# Ranking minibinder variants against a bacterial ribosomal subunit interface protein

The target was a bacterial ribosomal subunit interface protein: MDIRIQSLKFNADQKLIDFIEKKLSKLSRYYDEIQRVEVVLSLLPDHENKNVRIRVDMPGNDLVVERHSIKFEDALVDCADVLKDILVKYKEKRKEI

The starting design was an 89-residue minibinder: GLSEKEERDLAKIAAKNPEESRRQFKAIARKLAKLGKKGRDAATLLLLFMEGMAKGATVVVRPKDPKDRKLSTKLFREFIAKNKAVLNQ

In silico complex, binder last:
Amino acid sequence: MDIRIQSLKFNADQKLIDFIEKKLSKLSRYYDEIQRVEVVLSLLPDHENKNVRIRVDMPGNDLVVERHSIKFEDALVDCADVLKDILVKYKEKRKEI
Amino acid sequence: GLSEKEERDLAKIAAKNPEESRRQFKAIARKLAKLGKKGRDAATLLLLFMEGMAKGATVVVRPKDPKDRKLSTKLFREFIAKNKAVLNQ
């Protein structure tokens, strides 16, 4: 599964990149037709300004999840949890015609 | 399809007015499901996404099929326009 990470207008450290790759690599366990995962890290002008946007490229549809927090890691975990719930249930329901 | 701004506007409306947004998303999902199998897949994702919105994340389903994408984009833009007052808070 291809995971692509970019940070907008800042340099994400390697520890954060490794964390993201480790967490998101598990998504293929829940739904095996994921083609690509694209992560965009950005800084908002707001309080709790660490933003994570994840696009899951699947046959037929893209699924986009976005969350911001005080830390990128917290926003990523929230996104990953939401993605897990959706992907597990989607695999189960999609078997109809 | 929807711009990133439109997707965030959608999420803000849904977060501020969740019960009405859920009702309107169900109506959108029903219209998408009528487009055939790919439309049903998009509708399934949208309904599952509504279950996750209470967790505070923005979730958007973007169909790749041009007909499905055109209809979903139209319906979500109408939703945003209908609920624009919520964004002014």

Nothing was tested at the bench, so the structures and the effects on binding are all computed predictions.

## The strand pairing and its flanking helices

The first step changed V to A at position 60 of the binder, where the valine's backbone hydrogen bonded to that of target V64, pairing the two strands. Predicted affinity increased sharply, and this variant became the template, the design on which further mutations were made. Alanine kept the same backbone bond, so the contacts did not explain the gain, though a small side chain may have let the strands settle together more easily.

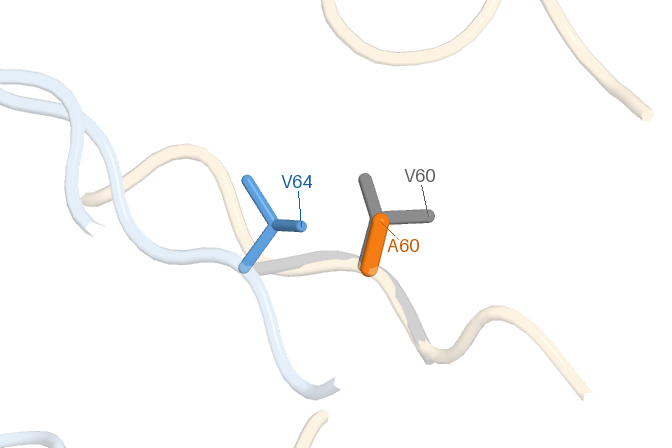
V to A at binder position 60 beside target V64, with the old side chain in gray, the new one in orange and the target in blue. Only one of the repeated predictions is pictured each time, with dashes for its possible hydrogen bonds; the text counts only contacts that most of the models share.

Next came L to M at position 45 in the binder's third helix, where leucine nestled against target M58, N61 and Y90. The variant was predicted to bind far worse, so leucine stayed. Methionine still reached M58 and Y90 but traded N61 for target L63. Its longer, more flexible chain probably fitted this patch less snugly than branched leucine.

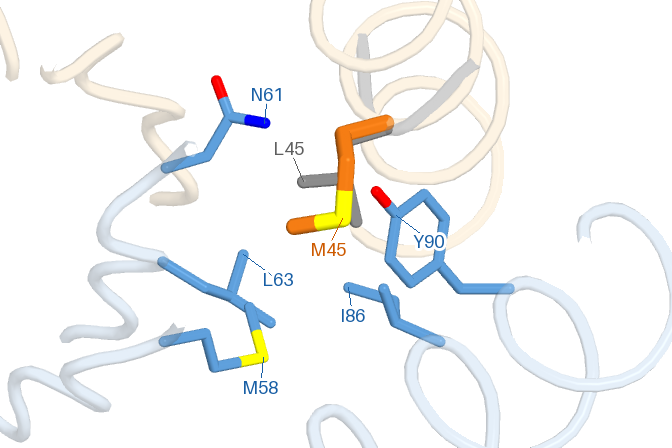
L to M at position 45, among target M58, N61, L63, I86 and Y90.

On the binder's strand, R to N at position 62 replaced an arginine that lay against target D62 and V64, shared a backbone hydrogen bond with D62 and sat near the like-charged target R53. The mutation was predicted to destabilize the complex greatly and was dropped. Asparagine kept only the backbone bond, and binder K64 lost its salt bridge to target D62. The long side chain's packing apparently outweighed any repulsion.

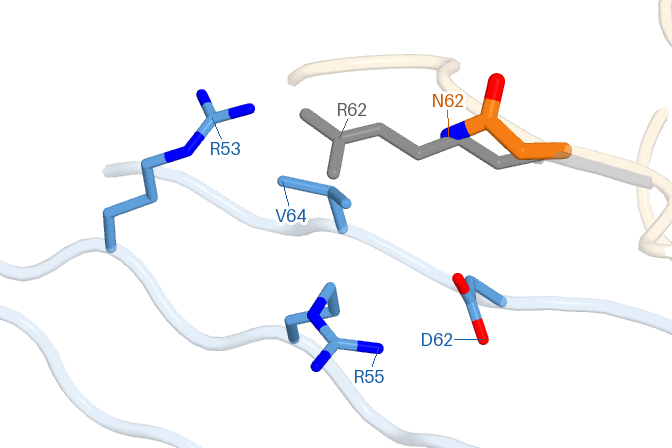
R to N at position 62, with target R53, R55, D62 and V64.

In the first helix, R to E at position 8 reversed the charge of a residue that formed a salt bridge with target E66 while lying close to target R53. Predicted affinity fell steeply, and the template kept its arginine. The modelled arrangement was too uncertain to read new contacts from, but an acid facing E66 would plausibly turn attraction into repulsion.

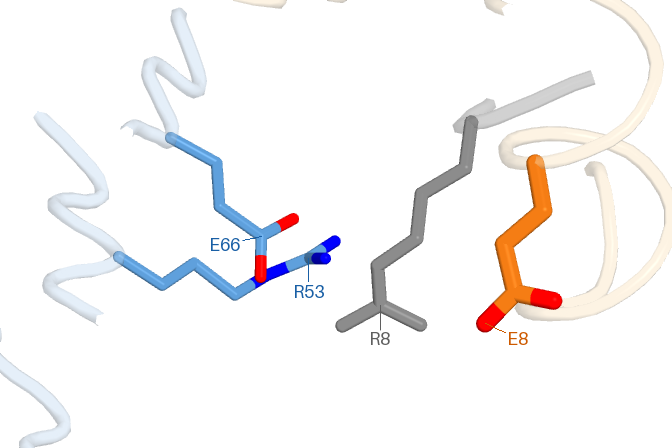
R to E at position 8, near target R53 and E66.

The following step tried E to Y at position 51 in the third helix, where glutamate paired with target K89 despite the nearby negative charge of target D85. This variant was expected to be a much weaker binder and was set aside. Tyrosine rested against both residues, binder K55 gained contact with target V82 and a salt bridge to D85, and binder L48 lost touch with target K93. The additions seemingly could not replace the charge pair with K89.

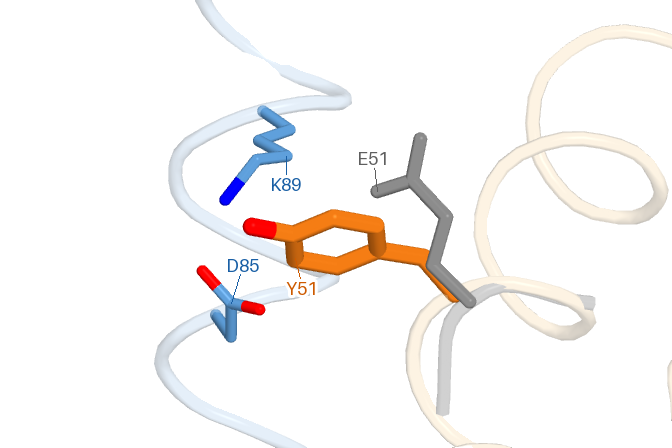
E to Y at position 51, with target D85 and K89.

Back on the strand, A to I at position 60 altered a residue whose only contact was its backbone bond to target V64. Predicted affinity decreased by a wide margin, so alanine remained. The bond survived, and binder D41, K55 and V59 gained contacts with target Y90, V82 and I86, respectively. Those gains did not account for the result; perhaps the bulky side chain forced a less favorable fit overall.

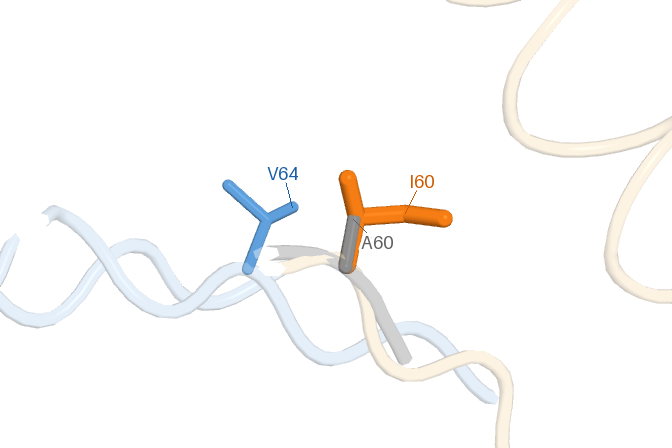
A to I at position 60, next to target V64.

With E to K at position 4, the first helix gave up a glutamate that lay along target R53 and formed a salt bridge with it. The variant was predicted to bind much worse and went no further. Lysine put a positive charge beside R53, and the bridge from binder R8 to target E66 disappeared too. A single charge reversal thus appeared to unsettle both of this helix's charge pairs.

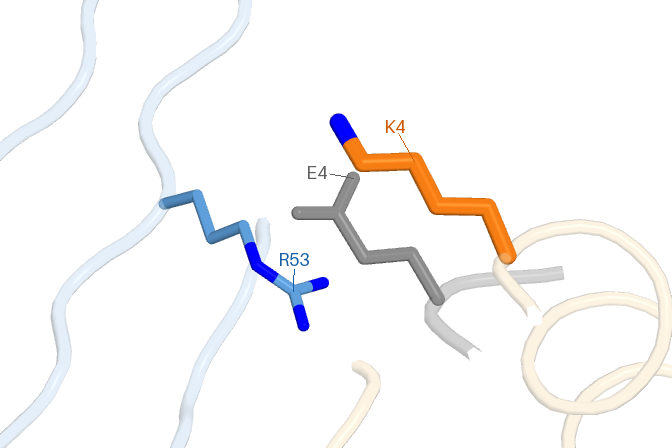
E to K at position 4, beside target R53.

Then R to N at position 8 put a short, neutral amide in place of the arginine paired with target E66. A large destabilization of the complex was predicted, leaving the template unchanged. No reliable placement emerged for this variant. Since asparagine added no negative charge, losing the arginine's reach and salt bridge was probably costly in itself.

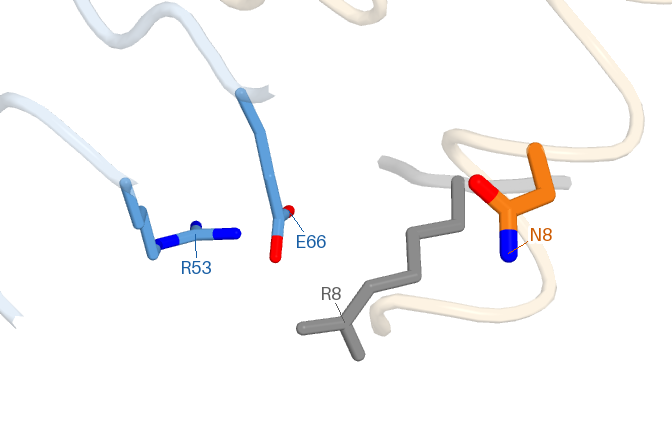
R to N at position 8, with target R53 and E66.

The mutation A to M at position 60 put a long, unbranched side chain where alanine had only bonded to target V64 through its backbone. The result was expected to be a far weaker binder and was not kept. That bond persisted, while binder L45 gained contact with target L63 and binder T58 with target E66. With valine, isoleucine and methionine all well behind alanine, size looked a likelier problem than branching.

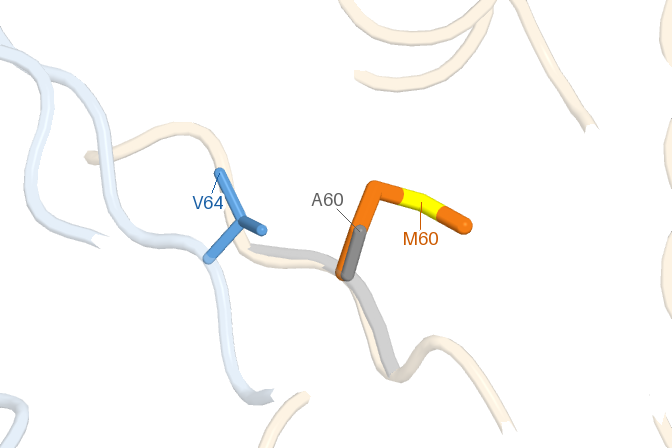
A to M at position 60, beside target V64.

## Around the target's G60 turn and its neighboring helix

In the binder's third helix, D to P at position 41 replaced an aspartate that formed a salt bridge with target R94 in the template. Predicted affinity dropped heavily, and aspartate was retained. Proline only grazed target N61 and Y90, and binder K37 no longer sat near R94. The lost bridge may have mattered, as may strain in the helix, since proline lacks a backbone amide hydrogen.

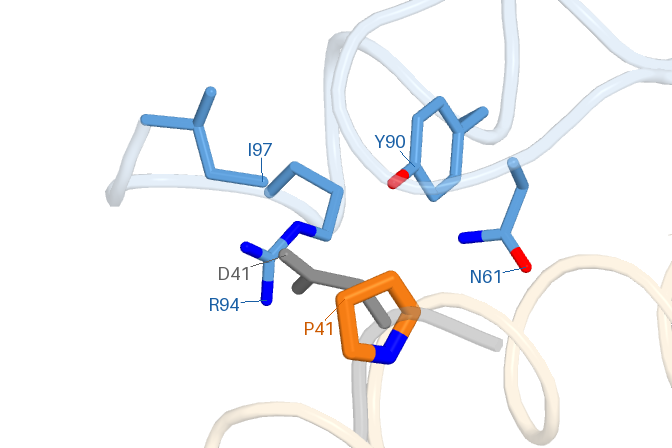
D to P at position 41, with target N61, Y90, R94 and I97.

Next, R to E at position 62 put an acid in place of the arginine that leaned on target D62 and V64 near target R53. This was predicted to destabilize the complex severely, so arginine stayed. Glutamate kept the backbone bond and gained a salt bridge to target R55, but it sat near the negative D62 and lost the packing. As with asparagine, the missing side-chain contact was a likely cause, and a new charge pair did not make up for it.

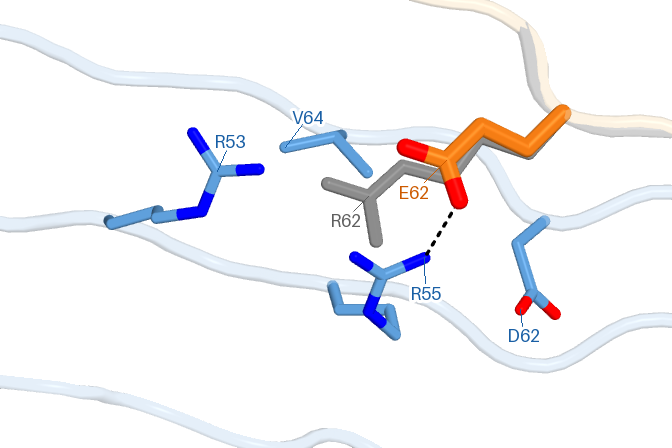
R to E at position 62, among target R53, R55, D62 and V64.

One residue along the strand, P to Y at position 63 exchanged a proline that made only light contact with target G60 and N61. The variant was predicted to bind far worse and was discarded. Its geometry was too uncertain to assign contacts. Proline's rigid backbone may have helped position binder K64, which reached into this turn of the target.

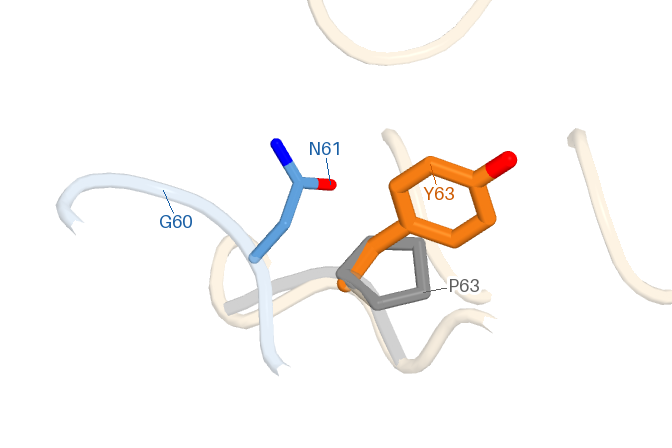
P to Y at position 63, near target G60 and N61.

## The first and third helices

The step from L to A at position 10 trimmed a first-helix residue that had no consistent contact with the target. Predicted affinity increased, and the mutation joined A60 in the template. Alanine made no lasting contact either, although binder E51 no longer lay close to the like-charged target D85. Any benefit was presumably indirect, perhaps through the way the binder's helices sat together.

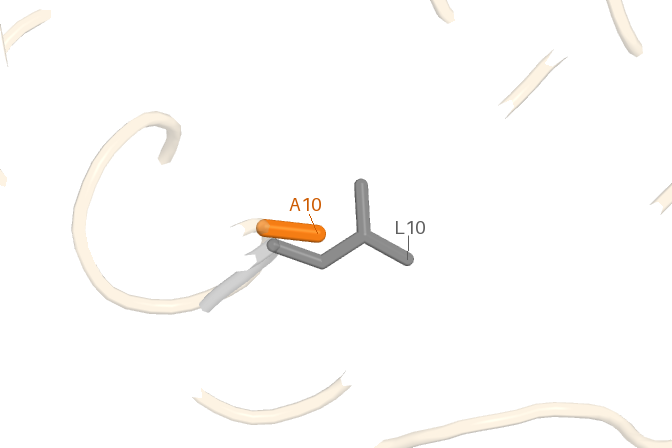
L to A at position 10, with no target residue close enough to be drawn.

On that template, K to E at position 37 reversed a third-helix charge that had no regular partner on the target. Predicted affinity was essentially unchanged, and lysine stayed. Glutamate found no partner either, which probably explained why the sign of the charge mattered so little.

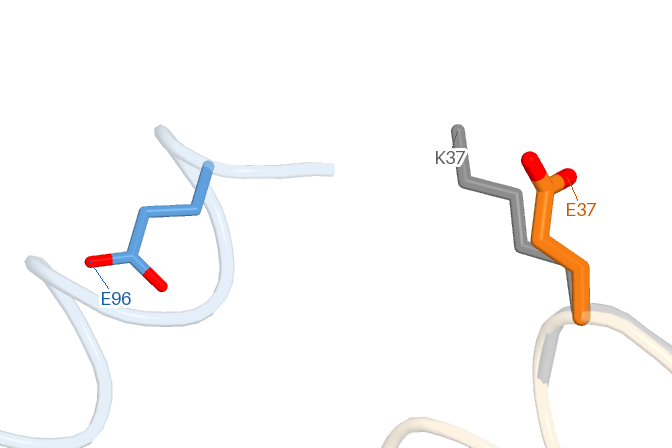
K to E at position 37, with target E96.

Further along that helix, T to E at position 44 replaced a threonine resting against target Y90 and K93. The variant was predicted to bind about as well as the template and was not adopted. Glutamate touched K93 but not Y90, and binder L48 lost its contact with K93. An acid near that lysine may have offset the lost packing, though no salt bridge appeared.

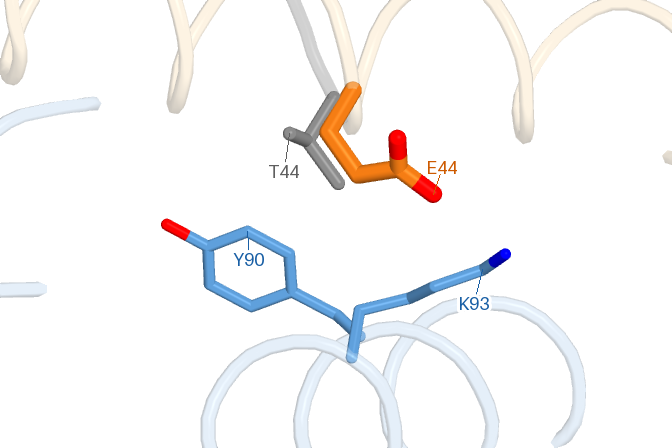
T to E at position 44, beside target Y90 and K93.

In the first helix, R to W at position 8 swapped the arginine bridging to target E66 for a large aromatic ring. A much weaker binder was expected, and the mutation was rejected. Tryptophan merely brushed E66. An acid, an amide and an aromatic had now all fallen far short, suggesting that this position needed a positive charge on a long side chain.

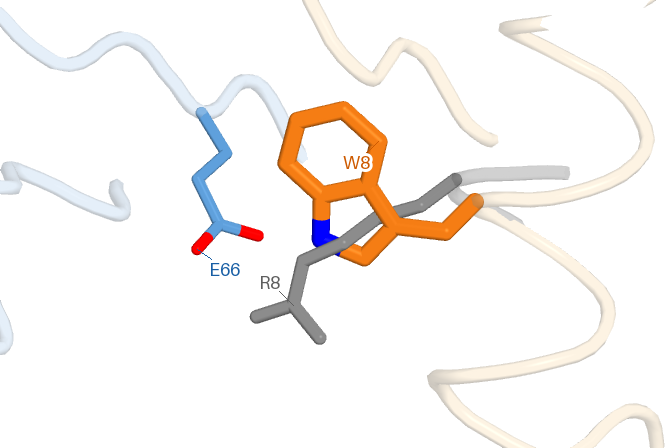
R to W at position 8, next to target E66.

Then F to A at position 49 removed a third-helix ring that made no sustained contact with the target. The mutation was predicted to stabilize the complex greatly and entered the template alongside A10 and A60. Alanine itself only skimmed target I86, but binder L48 gained contact with I86 and binder A57 with target R67, while binder E51 again lay near target D85. Removing the ring probably let neighboring residues seat more closely against the target.

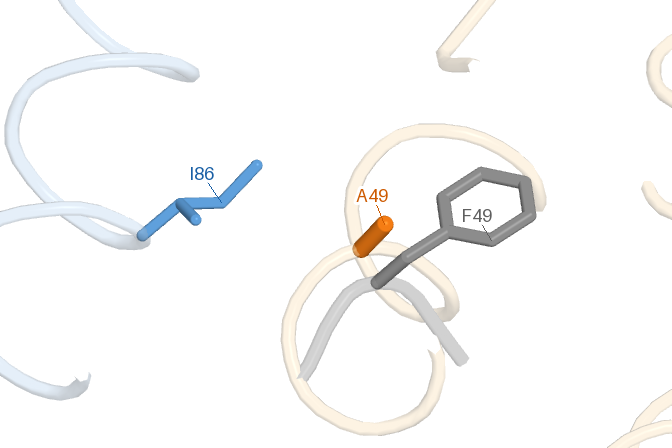
F to A at position 49, near target I86.

## The loop after the strand and the helix face

In the loop following the binder's strand, D to S at position 65 changed a residue in glancing contact with target G60. Predicted affinity held about level, so the template kept aspartate. Serine met G60 just as lightly, suggesting that the charge here contributed little.

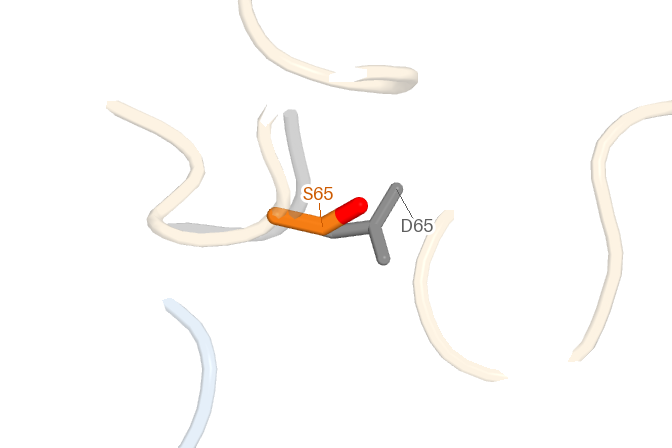
D to S at position 65, with no target residue near enough to be shown.

On the third helix, L to Q at position 48 made a polar residue of a leucine surrounded by target I86, K89, Y90 and K93. The complex was predicted to be about equally stable, and leucine was retained. Glutamine kept those contacts except K93; elsewhere, binder E7 formed a salt bridge with target R53 and binder R62 came near that same arginine. Glutamine's methylene groups may have supplied enough of leucine's packing.

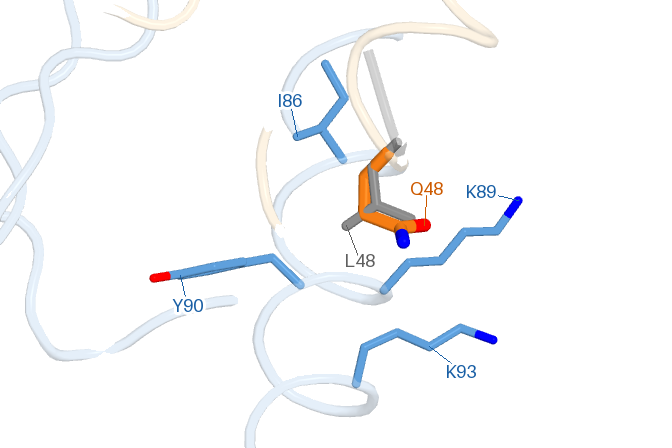
L to Q at position 48, among target I86, K89, Y90 and K93.

## The whole interface

The best design combined V to A at position 60, L to A at position 10 and F to A at position 49, and was predicted to bind far better than the start, with a confidently modelled interface.

Its sequence was: GLSEKEERDAAKIAAKNPEESRRQFKAIARKLAKLGKKGRDAATLLLLAMEGMAKGATVAVRPKDPKDRKLSTKLFREFIAKNKAVLNQ

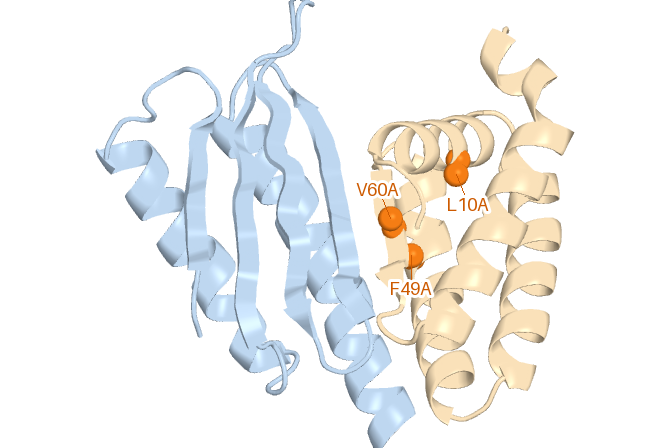
The final complex, with the target in pale blue, the binder in pale orange and the side chains that differ from the start as orange spheres.

The predictions favored a binder strand whose backbone at T58, A60 and R62 paired with target E66, V64 and D62. Position 60 did best with a small side chain, position 62 with an arginine lying across target D62 and V64, and position 63 with proline. Binder K64 engaged target Q35, D57 and the G60 turn, although it was never varied.

On the third helix, the preferred residues were leucine at position 45 against target M58 and Y90, glutamate at 51 opposite target K89, aspartate over proline at 41 and alanine over phenylalanine at 49. The first helix did best with an acid at position 4 for target R53, arginine at 8 for target E66 and alanine at 10. Binder positions 37, 44, 48 and 65 each tolerated the one substitution tried.

The predictions argued against adding bulk at binder position 60, replacing the charged residues at 4, 8, 51 and 62, or putting proline into the third helix. New contacts alone were a poor guide, since several variants gained them while losing much predicted affinity, and every mutation carried forward made a side chain smaller.